# Side-chain changes at a nanobody interface with a DUF4268 protein

The target is a DUF4268 domain-containing protein from Flavobacteriales.

Target sequence: MWLEEFKDWIIVNYPILKEDIRQSPREIAKQSIVIDFENDFEIKRFTVWDDFSCVYESIIIETEKINVLKRQEFKSIEELKVIFDYFYNN

Starting nanobody (both chains are numbered sequentially): QVQLVESGGGSVQAGGSLRLSCAASGYTLSDLDSGWFRQAPGKEREGVAALWKGNGRAYYADSVKGRFTVSLDNAKNTVYLQMNSLKPEDTALYYCAAGGAIFAYGYDTDGIDYWGQGTQVTVSA

A model of the two together, with the target as the first chain:
């Protein structure tokens, strides 16, 4: 339920990402949403699971080296939105 | 029910090549990340190659870059690992994996939903 609310929030607040949102198959017990995006310098992935955890990863295109890889737990969708906003803009 | 079945393992001398196959049933692989992991005796399982569904990019462990290539054949619902210039340290049980997120450089396997049973690769000096 709240994963769908987060997906809808992304579509409203980051409409350019609308076609880059993937949701886990329904038969998988641990549900997830994955958002892949990039700019001229980095490839980025934001993954969130229904157990209140997320992982975000960025890779420098030129070097293929990891720039960010962090696992984070959150307590609310509002906290999740803050985490995503920061990752998207930095 | 989703199943991943690896094949193509075997024994080869150093410098040789092998191609591993992983045929999926019960699910369409093109909707997931897919990749390969390996586990040598006495070692932890490690990521070898990942193919990201979202951007079509492949990521490799440093130890195999330039030697291994991962690819997906959508028509056969099969992911491949082409292994060239094999070394004795490539000896391991190789596992096919698929899931919502296979991390490019991660030890984290939480995003893997399906594992194969493994196929053995043995590289002799």
């Amino acid at each position: 339920m709240w994963l769908e609310e987060f997906k809808d929030w992304i579509i409203v607040n980051y409409p350019i990402l609308k076609e880059d949102i993937r949701q886990s198959p329904r038969e998988i017990a641990k549900q997830s949403i994955v958002i892949d995006f990039e700019n001229d310098f980095e490839i980025k992935r934001f993954t969130v699971w229904d157990d209140f955890s997320c992982v975000y990863e960025s890779i420098i295109i030129e070097t293929e080296k990891i720039n960010v890889l962090k696992r984070q737990e959150f307590k609310s969708i509002e906290e999740l939105k803050v985490i995503f906003d920061y990752f998207y803009n930095n | 029910q989703v199943q991943l079945v690896e094949s193509g393992g075997g024994s080869v001398q150093a410098g040789g090549s092998l191609r591993l196959s992983c045929a999926a049933s019960g699910y369409t692989l093109s909707d997931l990340d897919s990749g390969w992991f390996r586990q040598a005796p006495g070692k932890e399982r490690e990521g070898v190659a990942a193919l990201w569904k979202g951007n079509g990019r492949a990521y490799y462990a440093d130890s195999v870059k330039g030697r291994f290539t991962v690819s997906l054949d959508n028509a056969k619902n099969t992911v491949y690992l082409q292994m060239n210039s094999l070394k004795p340290e490539d000896t391991a049980l190789y596992y096919c994996a698929a899931g919502g997120a296979i991390f490019a450089y991660g030890y984290d396997t939480d995003g893997i939903d399906y594992w194969g049973q493994g196929t053995q690769v043995t590289v002799s000096a």

All structures here are predicted, and every change in binding is computed from them rather than measured.

## 1. CDR2 position 59

The mutation p.Tyr59Ile leaves predicted binding essentially unchanged. Both side chains rest against the target's Ile59, suggesting that this hydrophobic contact does not require an aromatic ring. Binder Ile102 and Tyr105 lose hydrogen bonds to target Arg45 and Glu64, respectively, at no evident cost. The starting design remains the running best.

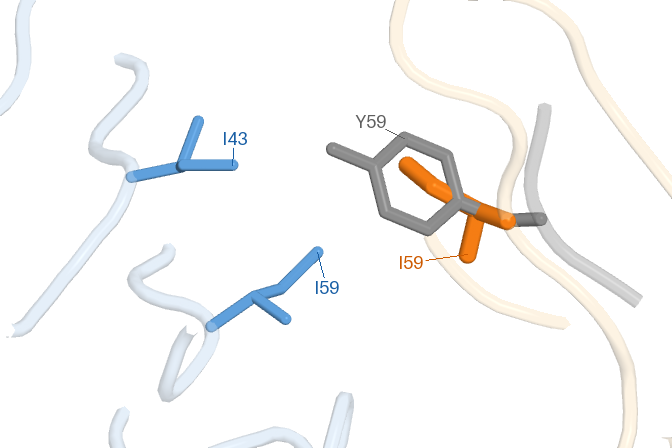
The p.Tyr59Ile site beside target Ile43 and Ile59, with the old side chain gray, the new one orange and target residues blue. Only one of the repeated predictions is pictured each time, with dashes for its possible hydrogen bonds; a bond that most other predictions lack is treated as absent in the text.

## 2. Positions 33 and 101

Combining p.Asp33Glu with p.Ala101Gly gives a design that ranks lower. In the running best, CDR1 Asp33 forms salt bridges with target Arg22 and Arg45, while CDR3 Ala101 grazes target Val34, Arg45 and Thr47. The variant cannot be placed reliably. A longer acid or a more flexible loop could be responsible, and both mutations are dropped.

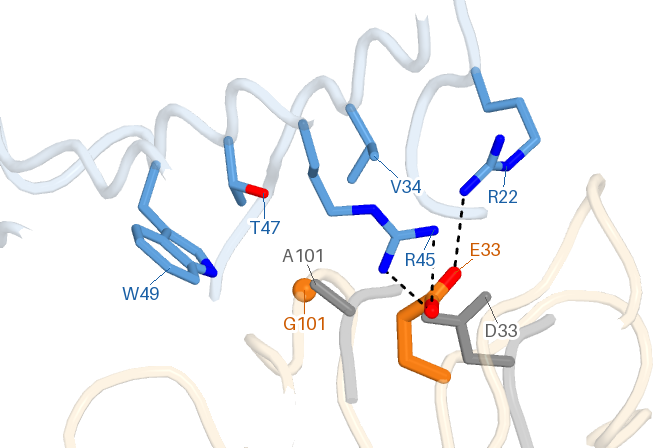
The p.Asp33Glu and p.Ala101Gly sites with target Arg22, Val34, Arg45, Thr47 and Trp49.

## 3. CDR3 position 101

With p.Ala101Thr, the modelled interface improves. Where alanine only brushes the surface, threonine sits against target Arg45 and Thr47 and hydrogen-bonds to the latter. Its methyl and hydroxyl groups appear to suit this partly polar patch, outweighing the loss of binder Ile102's backbone bond to target Arg45 and binder Asp110's contact with target Trp49. Thr101 is carried forward.

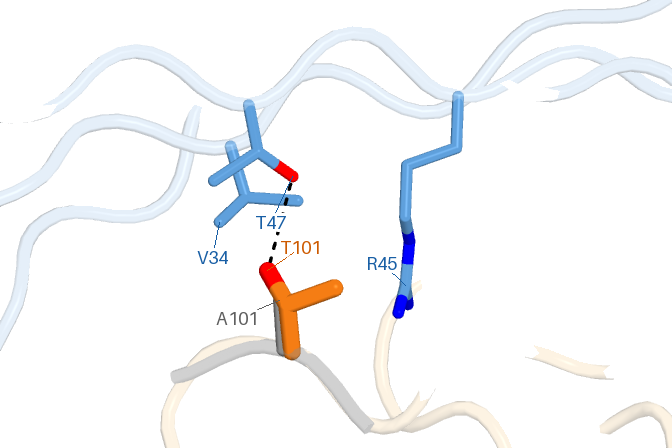
The p.Ala101Thr site with target Val34, Arg45 and Thr47.

## 4. CDR3 position 102

The mutation p.Ile102Tyr is expected to hurt. Binder Ile102 makes only marginal contact with target Arg45, yet replacing it leaves the binding orientation uncertain. The contacts do not explain this, although a bulky ring might disturb the loop. Isoleucine stays.

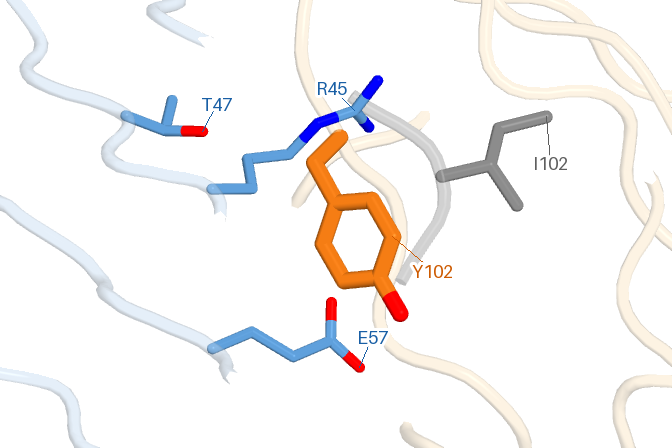
The p.Ile102Tyr variant laid onto the earlier design's pose, near target Arg45, Thr47 and Glu57.

## 5. CDR2 position 52

Computed binding goes down sharply with p.Trp52Asp. The binder's tryptophan lies across target Arg45, Glu57 and Ile59, and no dependable complex emerges without it. Aspartate probably fails to cover this broad surface and may also be repelled by target Glu57. Trp52 is retained.

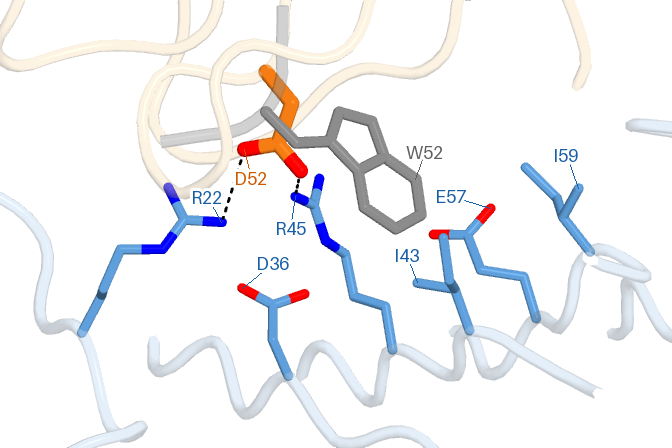
The p.Trp52Asp site with target residues including Arg45, Glu57 and Ile59.

## 6. Positions 57, 101, 104 and 113

A design carrying p.Arg57Lys, p.Thr101His, p.Ala104Trp and p.Asp113Ser ranks far lower. In the running best, CDR2 Arg57 pairs with target Glu38 and touches target Ile43. In CDR3, Thr101 bonds to target Thr47, the Ala104 backbone bonds to target Glu57, and Asp113 meets target Ile28.

The variant has no trustworthy placement. Crowding by histidine or tryptophan is plausible, but the cause cannot be isolated, and the set is discarded.

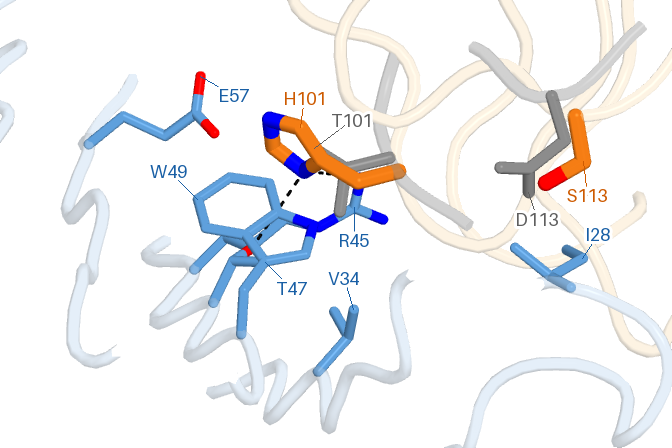
The p.Thr101His and p.Asp113Ser sites with target residues including Ile28, Arg45 and Thr47.

## 7. CDR3 positions 102 and 113

Predicted binding is much weaker with p.Ile102Leu and p.Asp113Glu. The original binder residues skim target Arg45 and lean on target Ile28, respectively. Both replacements are chemically conservative, yet the model no longer settles on a pose. These modest contacts do not account for so large a loss, and neither mutation is kept.

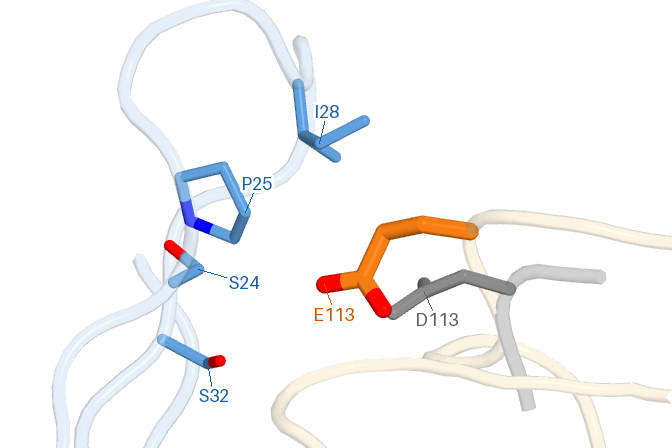
The p.Asp113Glu site with target Ser24, Pro25, Ile28 and Ser32.

## 8. CDR3 position 103

The design with p.Phe103Ile ranks higher. Isoleucine preserves phenylalanine's contacts with target Trp49 and Val55. Binder Thr101 gains a hydrogen bond to target Arg45 and binder Asp110 returns to target Trp49, although binder Trp52 loses touch with target Ile59. The smaller hydrophobic side chain may let the loop seat more closely. Ile103 joins the running best.

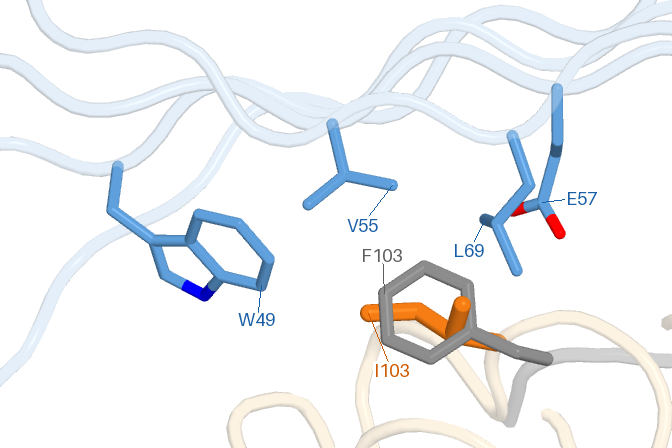
The p.Phe103Ile site with target Trp49, Val55, Glu57 and Leu69.

## 9. CDR3 position 100

Computed binding holds steady with p.Gly100Gln. Glutamine keeps glycine's backbone hydrogen bond to target Arg22, adds a bond to that residue's backbone, and reaches target Ser24 and Val34. Meanwhile, binder Thr101 loses its bond to target Thr47, and binder Tyr27 leaves target Pro25. Gains and losses may cancel, and the running best is unchanged.

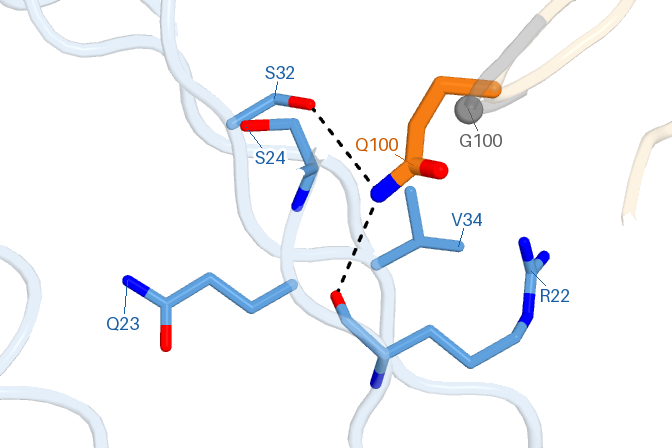
The p.Gly100Gln site with target Arg22, Gln23, Ser24, Ser32 and Val34.

## 10. Positions 33, 100, 102 and 103

The modelled interface deteriorates with p.Asp33Glu, p.Gly100Ala, p.Ile102Val and p.Ile103His. Binder Glu33 keeps the salt bridges to target Arg22 and Arg45 but approaches the like-charged target Asp36. Binder Ala100 and Val102 behave much like their predecessors.

Binder His103 trades hydrophobic contact with target Trp49 and Val55 for a hydrogen bond to target Glu57, and binder Thr101 detaches from target Thr47. Repulsion and lost packing could both contribute. The set is dropped.

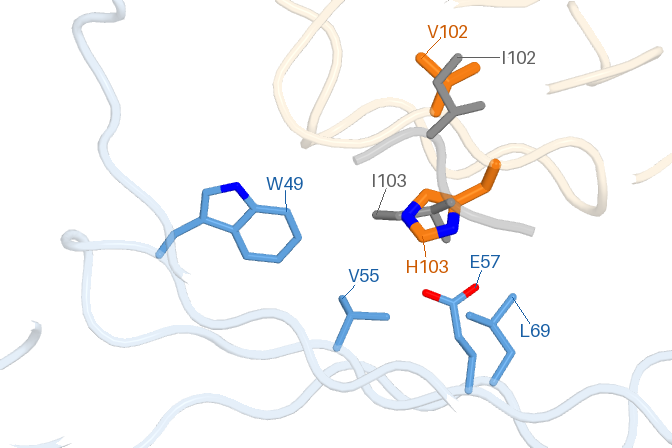
The p.Ile103His and p.Ile102Val sites with target Trp49, Val55, Glu57 and Leu69.

## 11. CDR2 position 59

Applied to the running best, which now carries Thr101 and Ile103, p.Tyr59Ile ranks about level. Either side chain contacts the target's Ile59, again suggesting tolerance here. Framework Lys65 exchanges its salt bridge with target Glu64 for a hydrogen bond to that residue's backbone. Tyrosine stays.

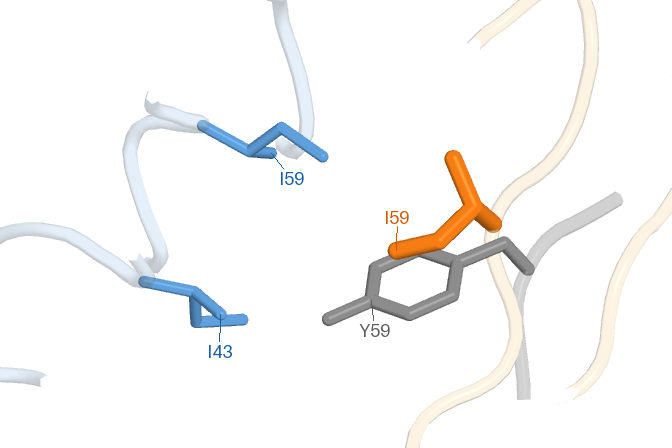
The p.Tyr59Ile site with target Ile43 and Ile59.

## 12. Positions 32, 54, 100 and 111

Predicted binding is stronger with p.Leu32Tyr, p.Gly54Trp, p.Gly100Leu and p.Gly111Glu. CDR1 Tyr32 firms up a faint contact with target Pro25. CDR2 Trp54 covers target Asp36, Phe37 and Glu38 and hydrogen-bonds to target Asp20, where glycine offered little. In CDR3, Leu100 retains the backbone bond to target Arg22 while filling space beside target Gln23, Ser24, Ser32 and Val34. Binder Glu111 lies against target Trp49 and forms salt bridges with target Lys30 and Arg71, though it nears target Asp51.

The added surface and charge pairing probably outweigh losses such as binder Asp33's bridge to target Arg22. No single mutation can be credited, and all are carried forward.

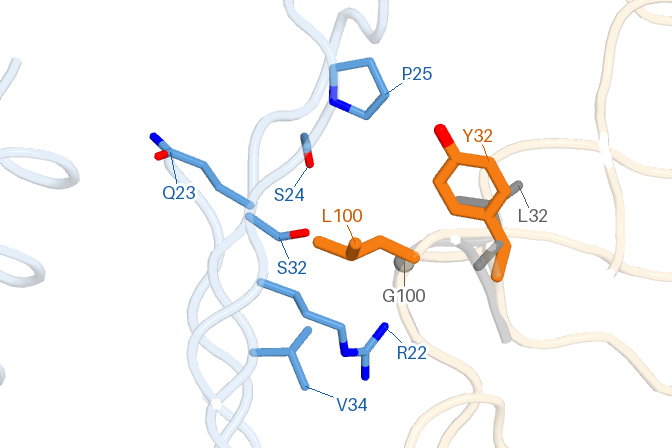
The p.Gly100Leu and p.Leu32Tyr sites with target residues including Arg22, Pro25 and Val34.

## 13. Positions 53 and 110

Together, p.Lys53Tyr and p.Asp110Ile make no clear difference to computed binding. CDR2 Tyr53 meets target Arg22, where lysine has no stable contact. CDR3 Ile110 rests on target Arg71, whereas aspartate by now only grazes target Lys30. The acid may be dispensable because binder Glu111 pairs with these basic residues. Neither mutation is adopted.

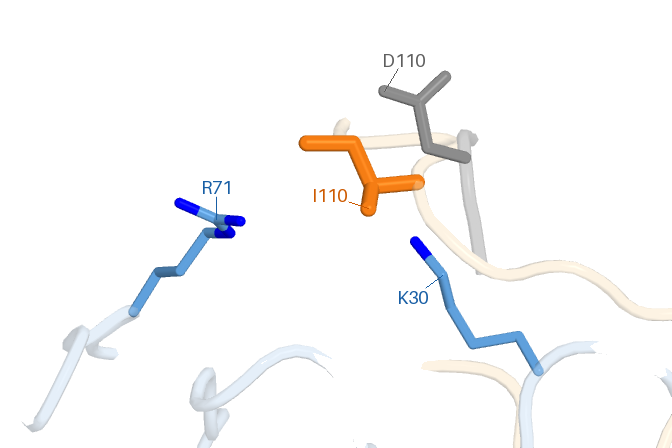
The p.Asp110Ile site with target Lys30 and Arg71.

## 14. CDR3 position 101

The reversion p.Thr101Ala is expected to hurt substantially. Alanine touches target Val34 and Arg45 but cannot supply threonine's hydrogen bonds to target Arg45 and Thr47. Together with design 3, this single mutation points to the hydroxyl as an important anchor. Thr101 remains.

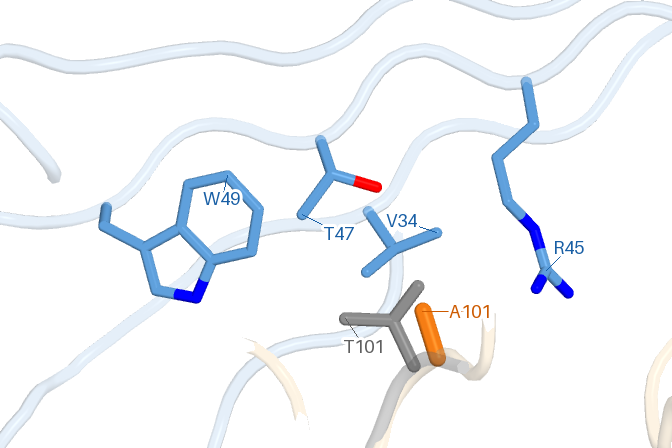
The p.Thr101Ala site with target Val34, Arg45, Thr47 and Trp49.

## 15. Positions 32, 55, 59 and 103

With p.Tyr32Lys, p.Asn55Arg, p.Tyr59Ile and p.Ile103Leu, computed binding goes down steeply. Binder Lys32 gives up tyrosine's contact with target Pro25, and binder Arg55 scarcely reaches target Glu38. Binder Ile59 keeps its contact, while binder Leu103 extends from target Val55 to Trp49 and Glu57.

Elsewhere, binder Tyr105 loses its hold on target Ile59 and Glu64. The losses at binder positions 32 and 105 may matter, but the causes cannot be separated. The running best stands.

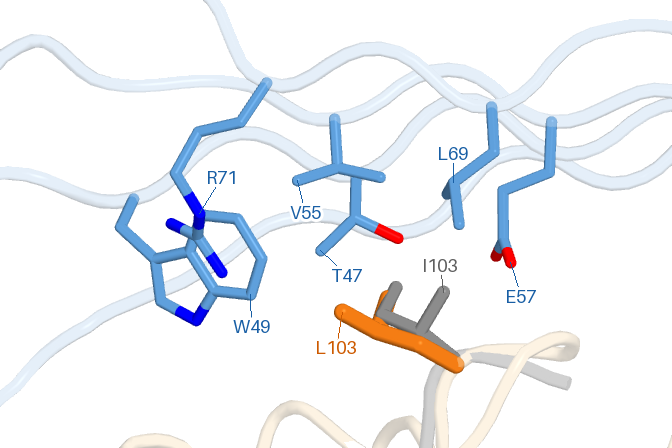
The p.Ile103Leu site with target residues including Trp49, Val55 and Glu57.

## 16. CDR3 positions 100, 103, 111 and 114

The combination of p.Leu100Gln, p.Ile103Tyr, p.Glu111Asp and p.Tyr114Arg ranks much lower. Binder Gln100 adds a hydrogen bond but loses leucine's packing against target Arg22, Gln23 and Ser32. Binder Tyr103 still touches target Val55, and binder Asp111 preserves the salt bridges. Binder Arg114 abandons tyrosine's contact with target Ile28. Reduced nonpolar contact is a plausible cause, and none of these mutations is retained.

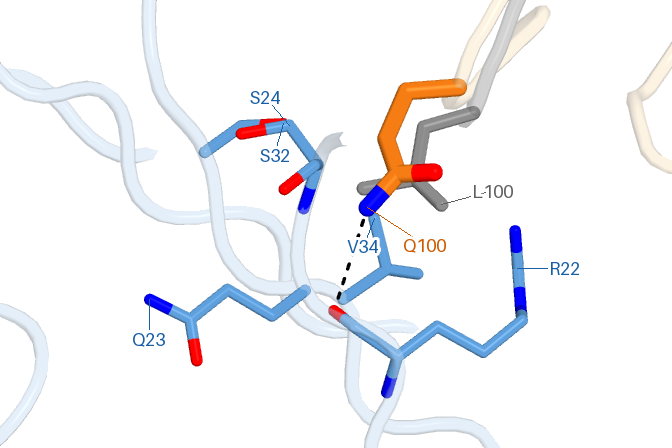
The p.Leu100Gln site with target Arg22, Gln23, Ser24, Ser32 and Val34.

## 17. Positions 55 and 107

Introducing p.Asn55Arg and p.Tyr107Trp is expected to help. CDR2 Asn55 only skims target Ile43, whereas arginine here forms a salt bridge with target Glu38. CDR3 Trp107 relinquishes tyrosine's contacts with target Leu69 and Arg71. Binder Asp33 and Lys53 re-engage target Arg22, while binder Trp54 loses its bond to target Asp20.

The new charge pair may contribute, but it does not form in design 15, so it seems to depend on context. Both mutations are kept.

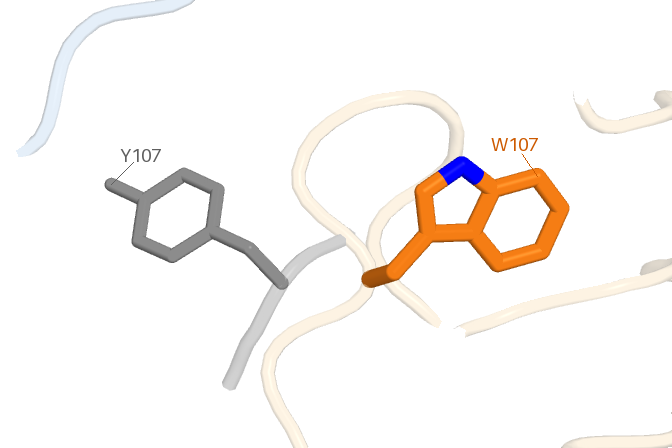
The p.Tyr107Trp site, with the old binder laid onto the new pose and no target residue close enough to draw.

## What the predictions favor

Design 17 is the overall best, ranking far above the start with a confidently predicted interface. It carries p.Leu32Tyr, p.Gly54Trp, p.Asn55Arg, p.Gly100Leu, p.Ala101Thr, p.Phe103Ile, p.Tyr107Trp and p.Gly111Glu.

Final sequence: QVQLVESGGGSVQAGGSLRLSCAASGYTLSDYDSGWFRQAPGKEREGVAALWKWRGRAYYADSVKGRFTVSLDNAKNTVYLQMNSLKPEDTALYYCAAGLTIIAYGWDTDEIDYWGQGTQVTVSA

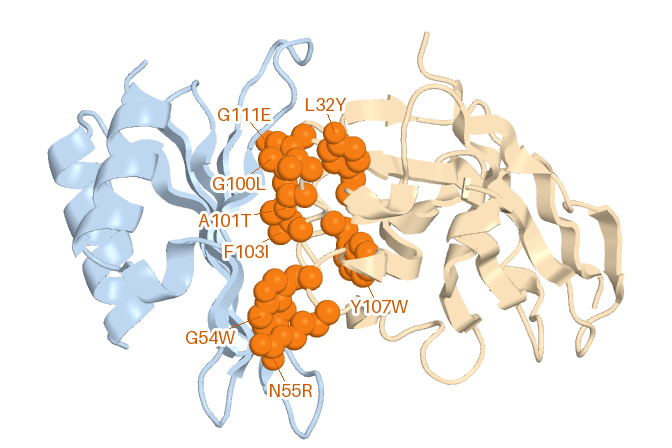
The final complex, with the target pale blue, the binder pale orange and side chains that differ from the start as orange spheres.

Single mutations give the clearest guidance. The predictions favor tryptophan at binder position 52 over target Arg45, Glu57 and Ile59, threonine at 101 to hydrogen-bond with target Arg45 and Thr47, and a compact hydrophobic isoleucine at 103 against target Trp49 and Val55. Binder position 102 does best as isoleucine despite its slight contact, whereas 59 accepts tyrosine or isoleucine.

Evidence for the surrounding positions comes from grouped mutations and retained contacts. The favored binder offers nonpolar surface through Tyr32 at target Pro25, Trp54 at target Phe37, Leu100 at target Val34, Tyr105 at target Ile59 and Ile66, and Tyr114 at target Ile28. It also matches charges: Asp33 faces target Arg22 and Arg45, Arg55 faces target Glu38, and Asp108 and Glu111 address the basic patch of target Lys30 and Arg71.

The predictions argue against aspartate at binder position 52, alanine at 101 and tyrosine at 102. More tentatively, they disfavor lengthening binder Asp33 toward target Asp36 and exchanging hydrophobic contacts for polar or charged side chains, even when a hydrogen bond is gained.